# Reading an antibody interface on a glycosyltransferase, one substitution at a time

The target is a glycosyltransferase from Bacillaceae.

Target sequence: MKVSIITCTIRDQFMENVFRNYKQQQWDEKELIIILNKDELNLSKWQKEAENYQNVRVFQLHEGATLGDCLNFGILKANYDYIAKFDDDDCYGPNYLLNSMKAFENDDVFIIGKSSYYVYFTNKKH

Starting antibody Fv, numbered sequentially along each chain: VH: EVQLVESGAEVKKPGSSVKVSCKASGGTYSNYVDTWVRQAPGQGLEWVGGFDSTKGTTNYAQKFQGRVTITADESTSTAYMELTSLTSEDTAVYYCARLNLKYDQPIDPWGQGTLVTVSS VL: DIQLTQSPSSLSASVGDRVTITCQASQDVSLFFNWYQQKPGKAPNLLIYDAIALATGVPSRFRGSGSGTDFTFTISSLQPEDIATYYCQQTLPDTGTFGQGTRLEIK

Backbone model:
């Protein structure tokens, strides 16, 4: 089972936290899709940091885009069937994905979020 | 940063063929689409065709179907576009571009353009 | 082939103006849509991809919106260096049609 993690952010101050939450997950088959939703954020700076990690892509949408627009864009870019949403300001311990994926092993529901749980069946990308 | 370098300008006679090369350097990625676009003097951009590396397929604009062949050599990171049965209406600058489909957002570098002039 | 109708064909505006260019596709292309800038004698440069995403290194005054068949490109505050021709492109797999272009000039 492969997981695409989507993180939307408007704040540079959480950059280290975003990458740490991703890197520390005890789940090998993963990717991280970062969506910058603020015009003042520096796309090149985030992309340069992303080069230090496997399977991380960074995109920027103008600040008029809604959170829903950002999440839909992230789902469009996702390469994997399982979608997890990580908030930029939360802590996701090393076993978060491992434990979350066990809970969904026999379910039709594939989205996991800490502040709210979003679940999609993503056998086919749209 | 990925760079695309095209072969040099060509002068051709009507009825002949041209093969333009497009070499990629400065990066590696596995899932891409090569795109060929031309621009006649004073005119807009016109899509010629493309190669999708994930499907291994080519697609051509209908007006070029039967006259164009797009290929890629992964070992040299070089794409090719061959256009046959040239007429003066094929006089244009021919651009290659490459879209990365997977890790990076489209780094959509364009080649510098290859002027193909078809005249008697 | 998918047809793209880009409007207007040409446009004059003053520095600081908001500039809007539209493009209509003959069929639904979802978010598979790009915007390019081309200066005389140069290859096109990607500005906006997948309808709304900003390309790396592109100033945030350039914005894209829309989905399906109706797409809009906006320059929020026109700068002198924005003199160029702008093209829309649909990017559905297997095709890549361009609009006819919009020439933008400074008054």
């Amino acid at each position: 089972m492969k997981v695409s993690i989507i993180t939307c952010t408007i704040r540079d101050q959480f950059m280290e936290n975003v990458f740490r939450n991703y890197k520390q997950q005890q789940w090998d088959e993963k990717e991280l899709i970062i969506i910058l939703n603020k015009d003042e954020l520096n796309l090149s700076k985030w992309q340069k940091e992303a080069e230090n990690y496997q399977n991380v892509r960074v995109f920027q949408l103008h600040e008029g885009a809604t959170l829903g627009d950002c999440l839909n864009f992230g789902i469009l870019k996702a390469n994997y069937d399982y979608i997890a949403k990580f908030d930029d300001d939360d802590c996701y311990g090393p076993n978060y994905l491992l434990n979350s994926m066990k809970a969904f092993e026999n379910d039709d529901v594939f989205i996991i979020g800490k502040s709210s749980y979003y679940v999609y069946f993503t056998n086919k990308k749209h | 940063e990925v760079q695309l370098v095209e072969s040099g300008a060509e002068v051709k006679k009507p009825g002949s063929s041209v093969k333009v090369s497009c070499k990629a350097s400065g990066g590696t990625y596995s899932n891409y689409v090569d795109t060929w676009v031309r621009q006649a003097p004073g005119q807009g951009l016109e899509w010629v065709g493309g190669f999708d590396s994930t499907k291994g397929t080519t697609n051509y604009a209908q007006k070029f179907q039967g006259r164009v062949t797009i290929t890629a050599d992964e070992s040299t990171s070089t794409a090719y576009m061959e256009l046959t049965s040239l007429t003066s209406e094929d006089t244009a600058v021919y651009y290659c571009a490459r879209l990365n489909l997977k890790y990076d957002q489209p780094i959509d570098p364009w080649g510098q353009g290859t002027l193909v002039t078809v005249s008697s | 082939d998918i047809q793209l109708t880009q409007s207007p064909s040409s446009l004059s505006a003053s520095v600081g103006d908001r500039v809007t260019i539209t493009c209509q596709a003959s069929q639904d292309v979802s978010l598979f849509f790009n915007w390019y800038q081309q200066k005389p004698g140069k290859a096109p440069n990607l500005l906006i991809y997948d309808a709304i995403a900003l390309a790396t290194g592109v100033p945030s005054r350039f914005r894209g919106s829309g989905s399906g068949t109706d797409f809009t490109f906006t320059i929020s505050s026109l700068q002198p260096e924005d003199i160029a021709t702008y093209y829309c492109q649909q990017t559905l797999p297997d095709t890549g049609t361009f609009g006819q272009g919009t020439r933008l000039e400074i008054k």

Every structure and every binding outcome described here was computed, not measured, so each one should be read as a model's expectation.

## Light L54Y

Residue 54 of the light chain lies in CDR-L2, and replacing its leucine with tyrosine is predicted to boost binding. In the starting design, light L54 rests against target Q60, and the two residues also share a hydrogen bond between their backbones. Light Y54 keeps both features and extends across target L61 and H62. The larger aromatic side chain probably helps by covering more of this strand and the loop beside it. The pose shifts as well, and light R63 loses its salt bridge with target D39, so the gain is not purely local. L54Y is carried forward, and the design containing it becomes the parent sequence.

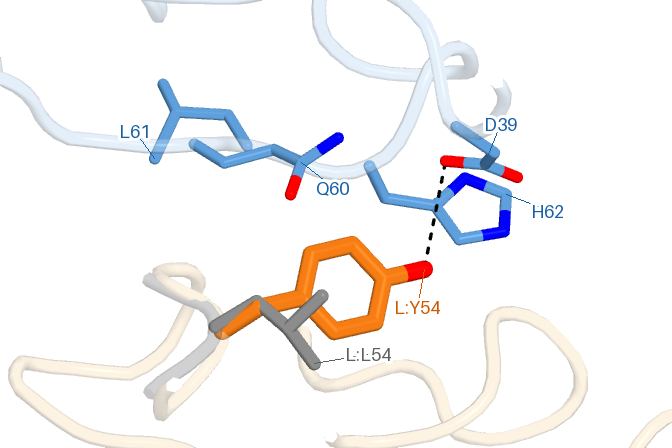
Light L54Y, with the old side chain in gray, the new one in orange and target residues D39, Q60, L61 and H62 in blue. The close-ups each come from a single predicted structure, whose polar contacts are dashed; only those that persist from model to model count as bonds in the text.

## Heavy K102F

This substitution in CDR-H3 trades a long, positively charged side chain for an aromatic, uncharged one. Predicted binding is unchanged. Heavy K102 only grazes target R57 in the parent sequence, and heavy F102 does no more. Elsewhere, light R63 picks up a hydrogen bond to target H62, with no visible benefit to the prediction. A residue making so little contact probably has little to lose when its chemistry changes. The parent sequence keeps its lysine.

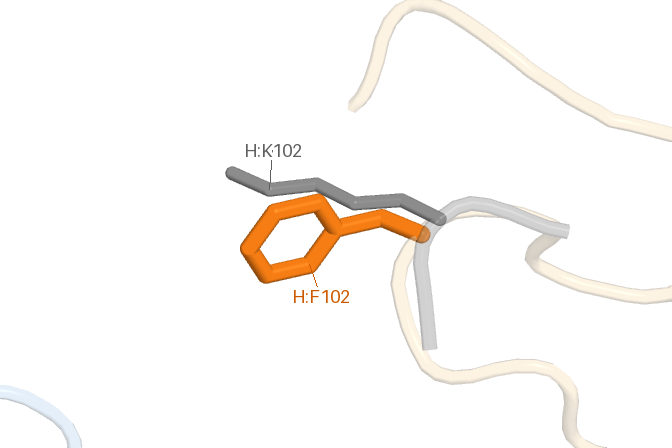
Heavy K102F, with no target residue close enough to be drawn.

## Light Y49P

Light residue 49 belongs to the framework, immediately before CDR-L2. With proline here, the design is a poorer predicted binder. In the parent sequence, light Y49 lies against target F59, one ring beside another. For light P49 the modeling offers no placement that can be trusted, so there are no new contacts to compare. One plausible cause is proline's rigid ring, which restricts the backbone and could disturb the neighboring loop. Tyrosine stays in the parent sequence.

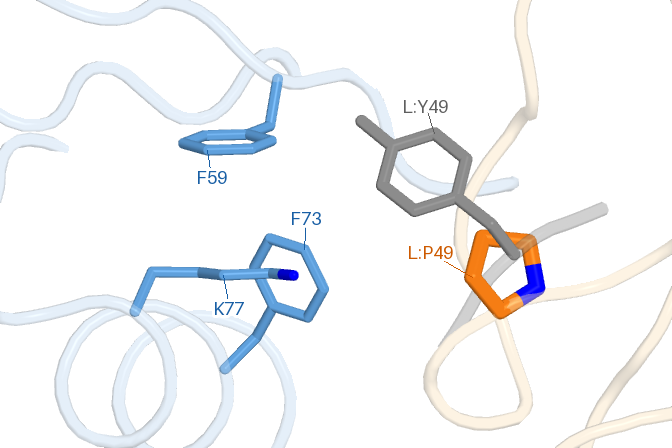
Light Y49P, shown with target residues F59, F73 and K77.

## Heavy K55Q

Heavy K55 sits in CDR-H2, and exchanging it for glutamine removes a positive charge while keeping a polar side chain. The computed effect is neutral. Neither the lysine nor the glutamine settles against any part of the target, which is probably why the prediction hardly responds. The parent sequence goes forward as it was.

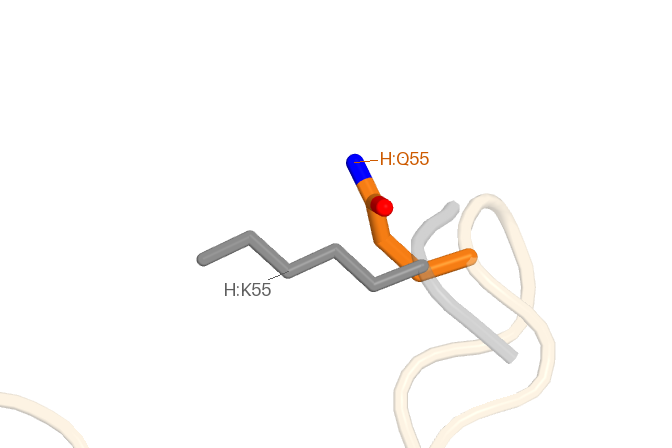
Heavy K55Q, with the old binder laid onto the new pose and no target residue close enough to be drawn.

## Light Y54N

Returning to CDR-L2, this design puts asparagine where the parent sequence now has tyrosine, and it is computed to be strongly unfavorable. Light Y54 spans target Q60, L61 and H62 and holds the backbone hydrogen bond with Q60. The model of the asparagine version is too uncertain to show which of these contacts survive. A small, polar side chain is probably a poor substitute for a broad aromatic one on this surface. The substitution is dropped.

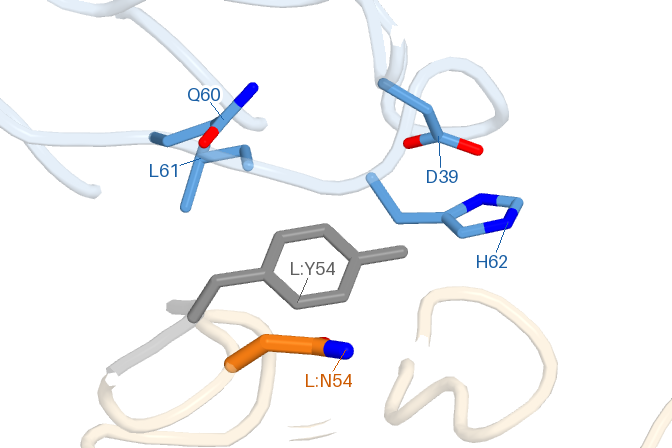
Light Y54N, shown with target residues D39, Q60, L61 and H62.

## Light D50P

Light D50 is a CDR-L2 residue with a negative charge, and substituting proline is predicted to diminish binding severely. In the parent sequence the aspartate forms a salt bridge with target K77 and also lies against target F73. No reliable pose emerges for light P50, so the fate of the surrounding contacts is unknown. What is certain is that proline has no charge to offer the target's lysine, and that loss probably contributes to the drop. Aspartate remains in the parent sequence.

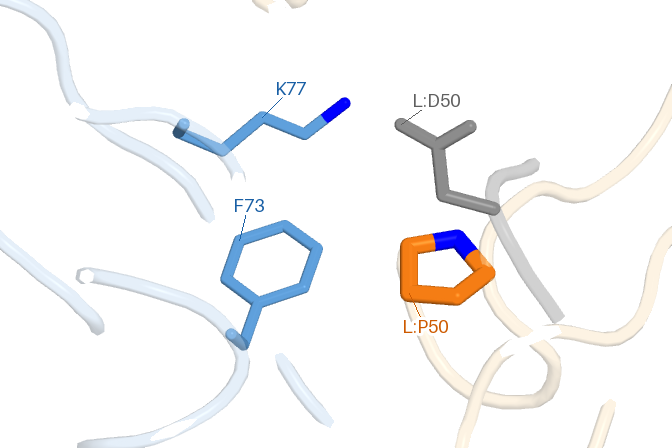
Light D50P, shown with target residues F73 and K77.

## Light Y54T

Threonine at light position 54 gives a poorer predicted binder than the parent sequence, though the drop is smaller than with asparagine. Here the model is clear enough to compare. The backbone hydrogen bond with target Q60 survives, but the side chain no longer rests against Q60, L61 or H62. Threonine is probably too small to cover what tyrosine covers, and the backbone bond alone does not make up the difference. Tyrosine is retained.

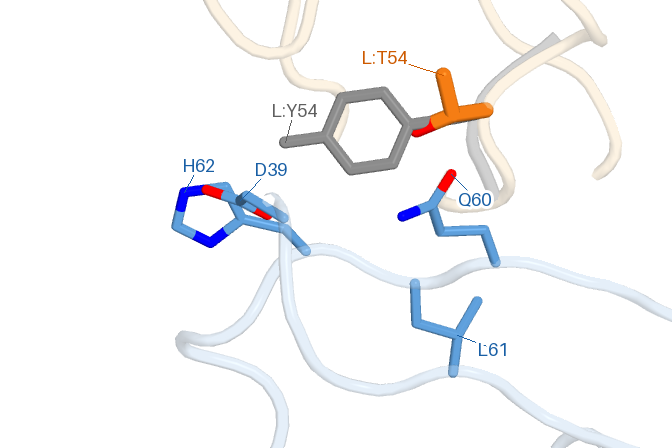
Light Y54T, shown with target residues D39, Q60, L61 and H62.

## Light Y54F

Phenylalanine differs from tyrosine only in lacking the hydroxyl group, and predicted binding is about the same with either. Light F54 keeps the backbone hydrogen bond with target Q60 and still covers Q60, L61 and H62. Light R63 also regains a salt bridge with target D39, yet the prediction does not rise. The aromatic ring, more than the hydroxyl, therefore seems to matter at this position. With nothing gained, the parent sequence continues with tyrosine.

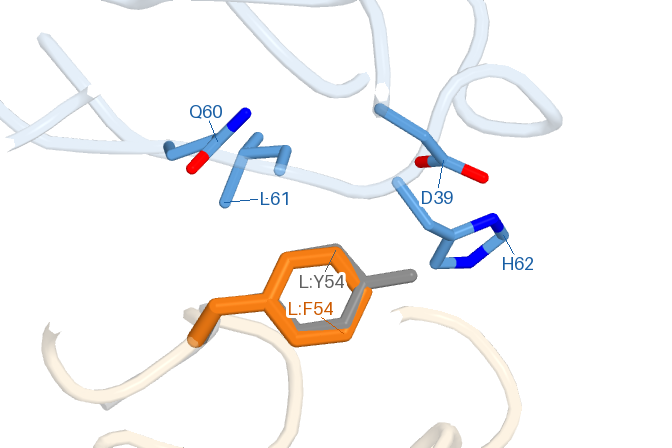
Light Y54F, shown with target residues D39, Q60, L61 and H62.

## Heavy K55E

At heavy position 55, glutamate goes further than glutamine did, reversing the charge from positive to negative. Predicted binding still does not move. As before, neither the old side chain nor the new one finds a lasting partner on the target, and a charge without a partner probably counts for little. Lysine stays in the parent sequence.

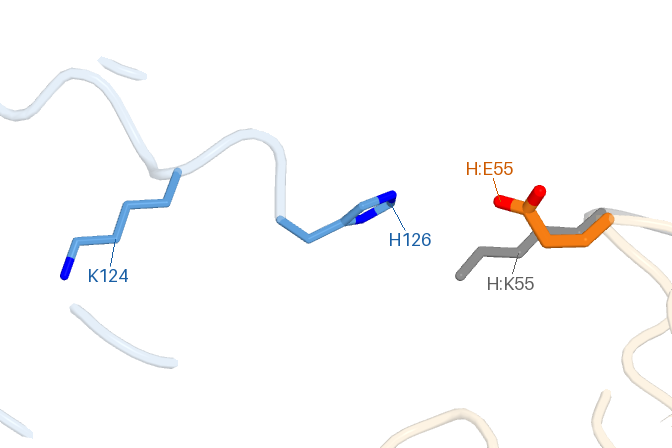
Heavy K55E, shown with target residues K124 and H126.

## Heavy Y103P

Heavy Y103 sits in CDR-H3, and its replacement by proline is computed to be unfavorable. The tyrosine lies against target R57, whereas the proline scarcely meets it. Proline's small ring probably cannot cover the arginine as tyrosine's larger aromatic side chain does. The parent sequence keeps Y103.

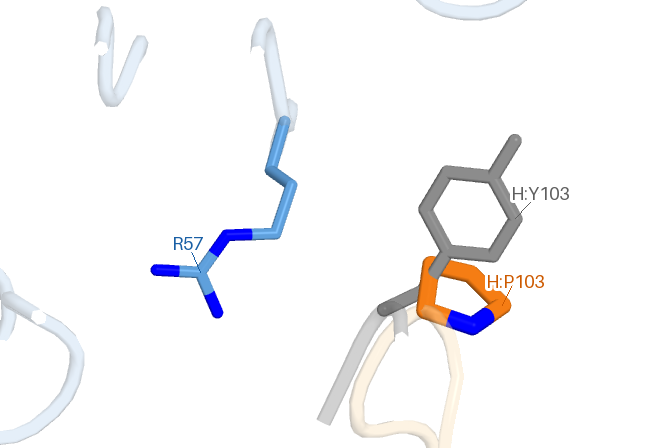
Heavy Y103P, shown with target residue R57.

## Light L31I

In CDR-L1, leucine and isoleucine are equally greasy and have the same number of atoms, differing only in where the chain branches. Even so, the isoleucine design is a better predicted binder. Light L31 rests against target L76 alone, while light I31 touches both L76 and F73. The different branching probably lets the same amount of hydrophobic surface meet both residues. L31I joins L54Y in the parent sequence.

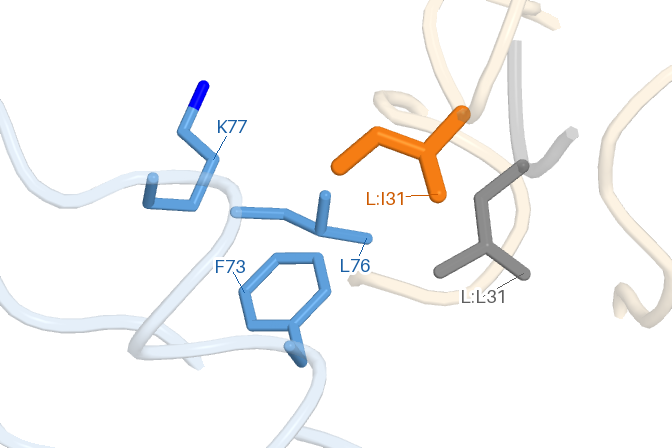
Light L31I, shown with target residues F73, L76 and K77.

## Light D50N

Asparagine is close to aspartate in size and shape but carries no charge, which makes this a pointed comparison. The design is a far poorer predicted binder. Light N50 still lies against target F73 and makes a hydrogen bond to target K77, but the salt bridge to that lysine is gone. Light R63 regains its salt bridge with target D39, which does not rescue the prediction. The negative charge itself is probably what K77 rewards. Aspartate stays.

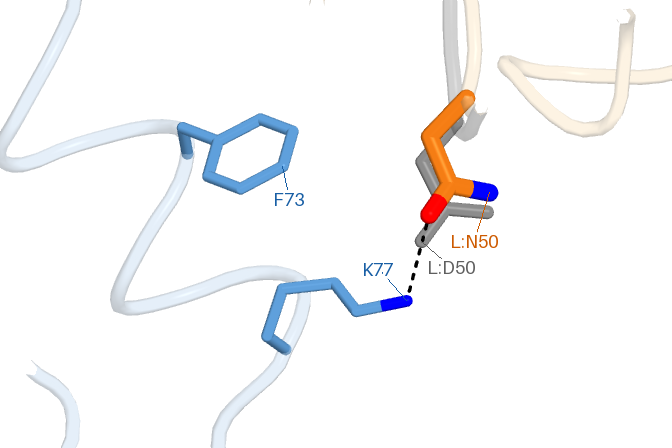
Light D50N, shown with target residues F73 and K77.

## Light I31V

Valine keeps isoleucine's branching but is one carbon shorter, and predicted binding is reduced. Light I31 reaches both F73 and L76 on the target, whereas light V31 keeps only L76. Light D50 also loses its contact with F73. The missing carbon probably leaves the hydrophobic patch around F73 less well filled. The parent sequence retains isoleucine.

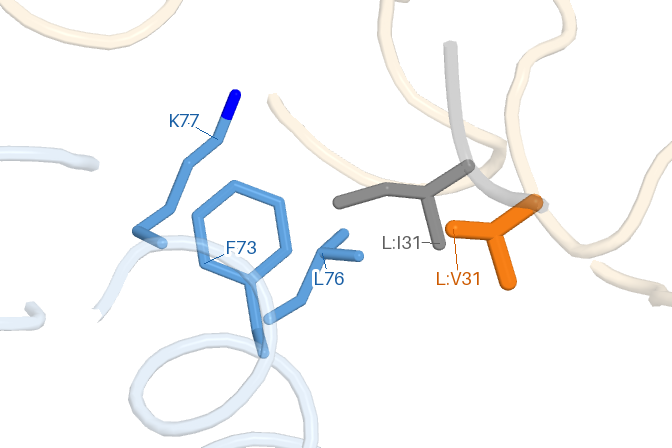
Light I31V, shown with target residues F73, L76 and K77.

## Light Y49L

This substitution revisits the framework position beside CDR-L2, replacing tyrosine with a smaller, non-aromatic side chain. It is predicted to boost binding. Light Y49 and light L49 both rest against target F59, so the listed contacts at this position do not explain the improvement. They do show that a leucine can hold the same spot without an aromatic ring. Y49L is carried forward alongside L54Y and L31I.

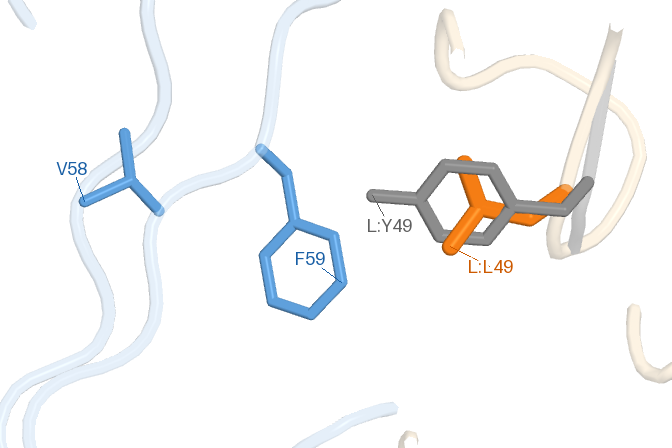
Light Y49L, shown with target residues V58 and F59.

## Heavy K102F, in the updated parent sequence

The same CDR-H3 substitution that was neutral earlier is now computed to be unfavorable. The surroundings have changed: in the current parent sequence, the backbone of heavy K102 hydrogen-bonds to target R57 and N79, and the residue also lies against N79. Heavy F102 touches N79 and Y80 but loses those backbone hydrogen bonds. Since phenylalanine still has a backbone, the bulky ring may be shifting the loop out of position. Lysine is kept.

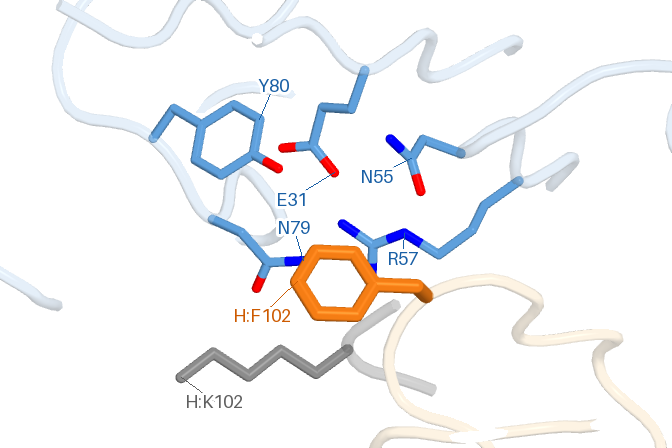
Heavy K102F, with the old binder laid onto the new pose and target residues E31, N55, R57, N79 and Y80.

## The final design

The best design combines light L54Y, L31I and Y49L, and it is predicted to bind far better than the starting design.

Final sequence: VH: EVQLVESGAEVKKPGSSVKVSCKASGGTYSNYVDTWVRQAPGQGLEWVGGFDSTKGTTNYAQKFQGRVTITADESTSTAYMELTSLTSEDTAVYYCARLNLKYDQPIDPWGQGTLVTVSS VL: DIQLTQSPSSLSASVGDRVTITCQASQDVSIFFNWYQQKPGKAPNLLILDAIAYATGVPSRFRGSGSGTDFTFTISSLQPEDIATYYCQQTLPDTGTFGQGTRLEIK

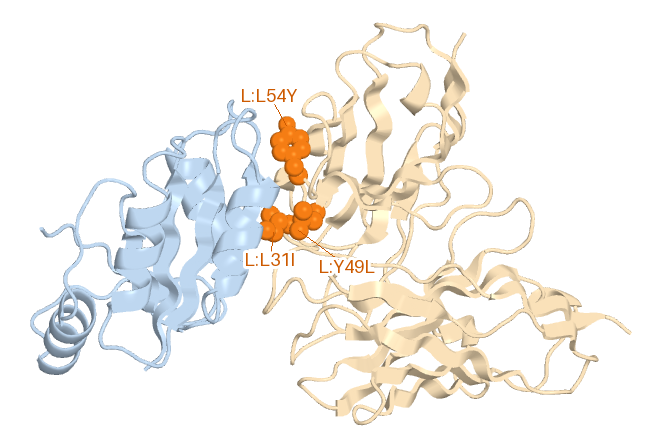
The whole final complex, with the target in pale blue, the binder in pale orange and the side chains that differ from the start as orange spheres.

## What this target wants from a binder

The predictions favor a light chain that carries much of the interface. At light position 54, they favor an aromatic side chain over target Q60, L61 and H62. Tyrosine and phenylalanine are equivalent, leucine is poorer than tyrosine, and the small threonine and asparagine are to be avoided. At light position 50, they favor a negative charge facing target K77. Asparagine shows that a hydrogen bond is no replacement for the salt bridge.

Light position 31 calls for a hydrophobic side chain that reaches both F73 and L76, and isoleucine does this better than leucine or valine. Light position 49 favors leucine against F59, with tyrosine workable and proline poor, although the contacts leave leucine's advantage unexplained.

On the heavy chain, position 103 favors tyrosine over proline. Position 102 depends on context: phenylalanine is harmless in one parent sequence and costly in a later one, where the backbone bonds to R57 and N79 are at stake. Position 55 accepts lysine, glutamine or glutamate equally, so it offers little leverage.

One caution concerns the salt bridge between light R63 and target D39. It disappears in an improved design and returns in a much poorer one, so its presence alone is a weak guide. Other contacting residues, such as light I52 and heavy Q105, were never varied, and their importance remains open.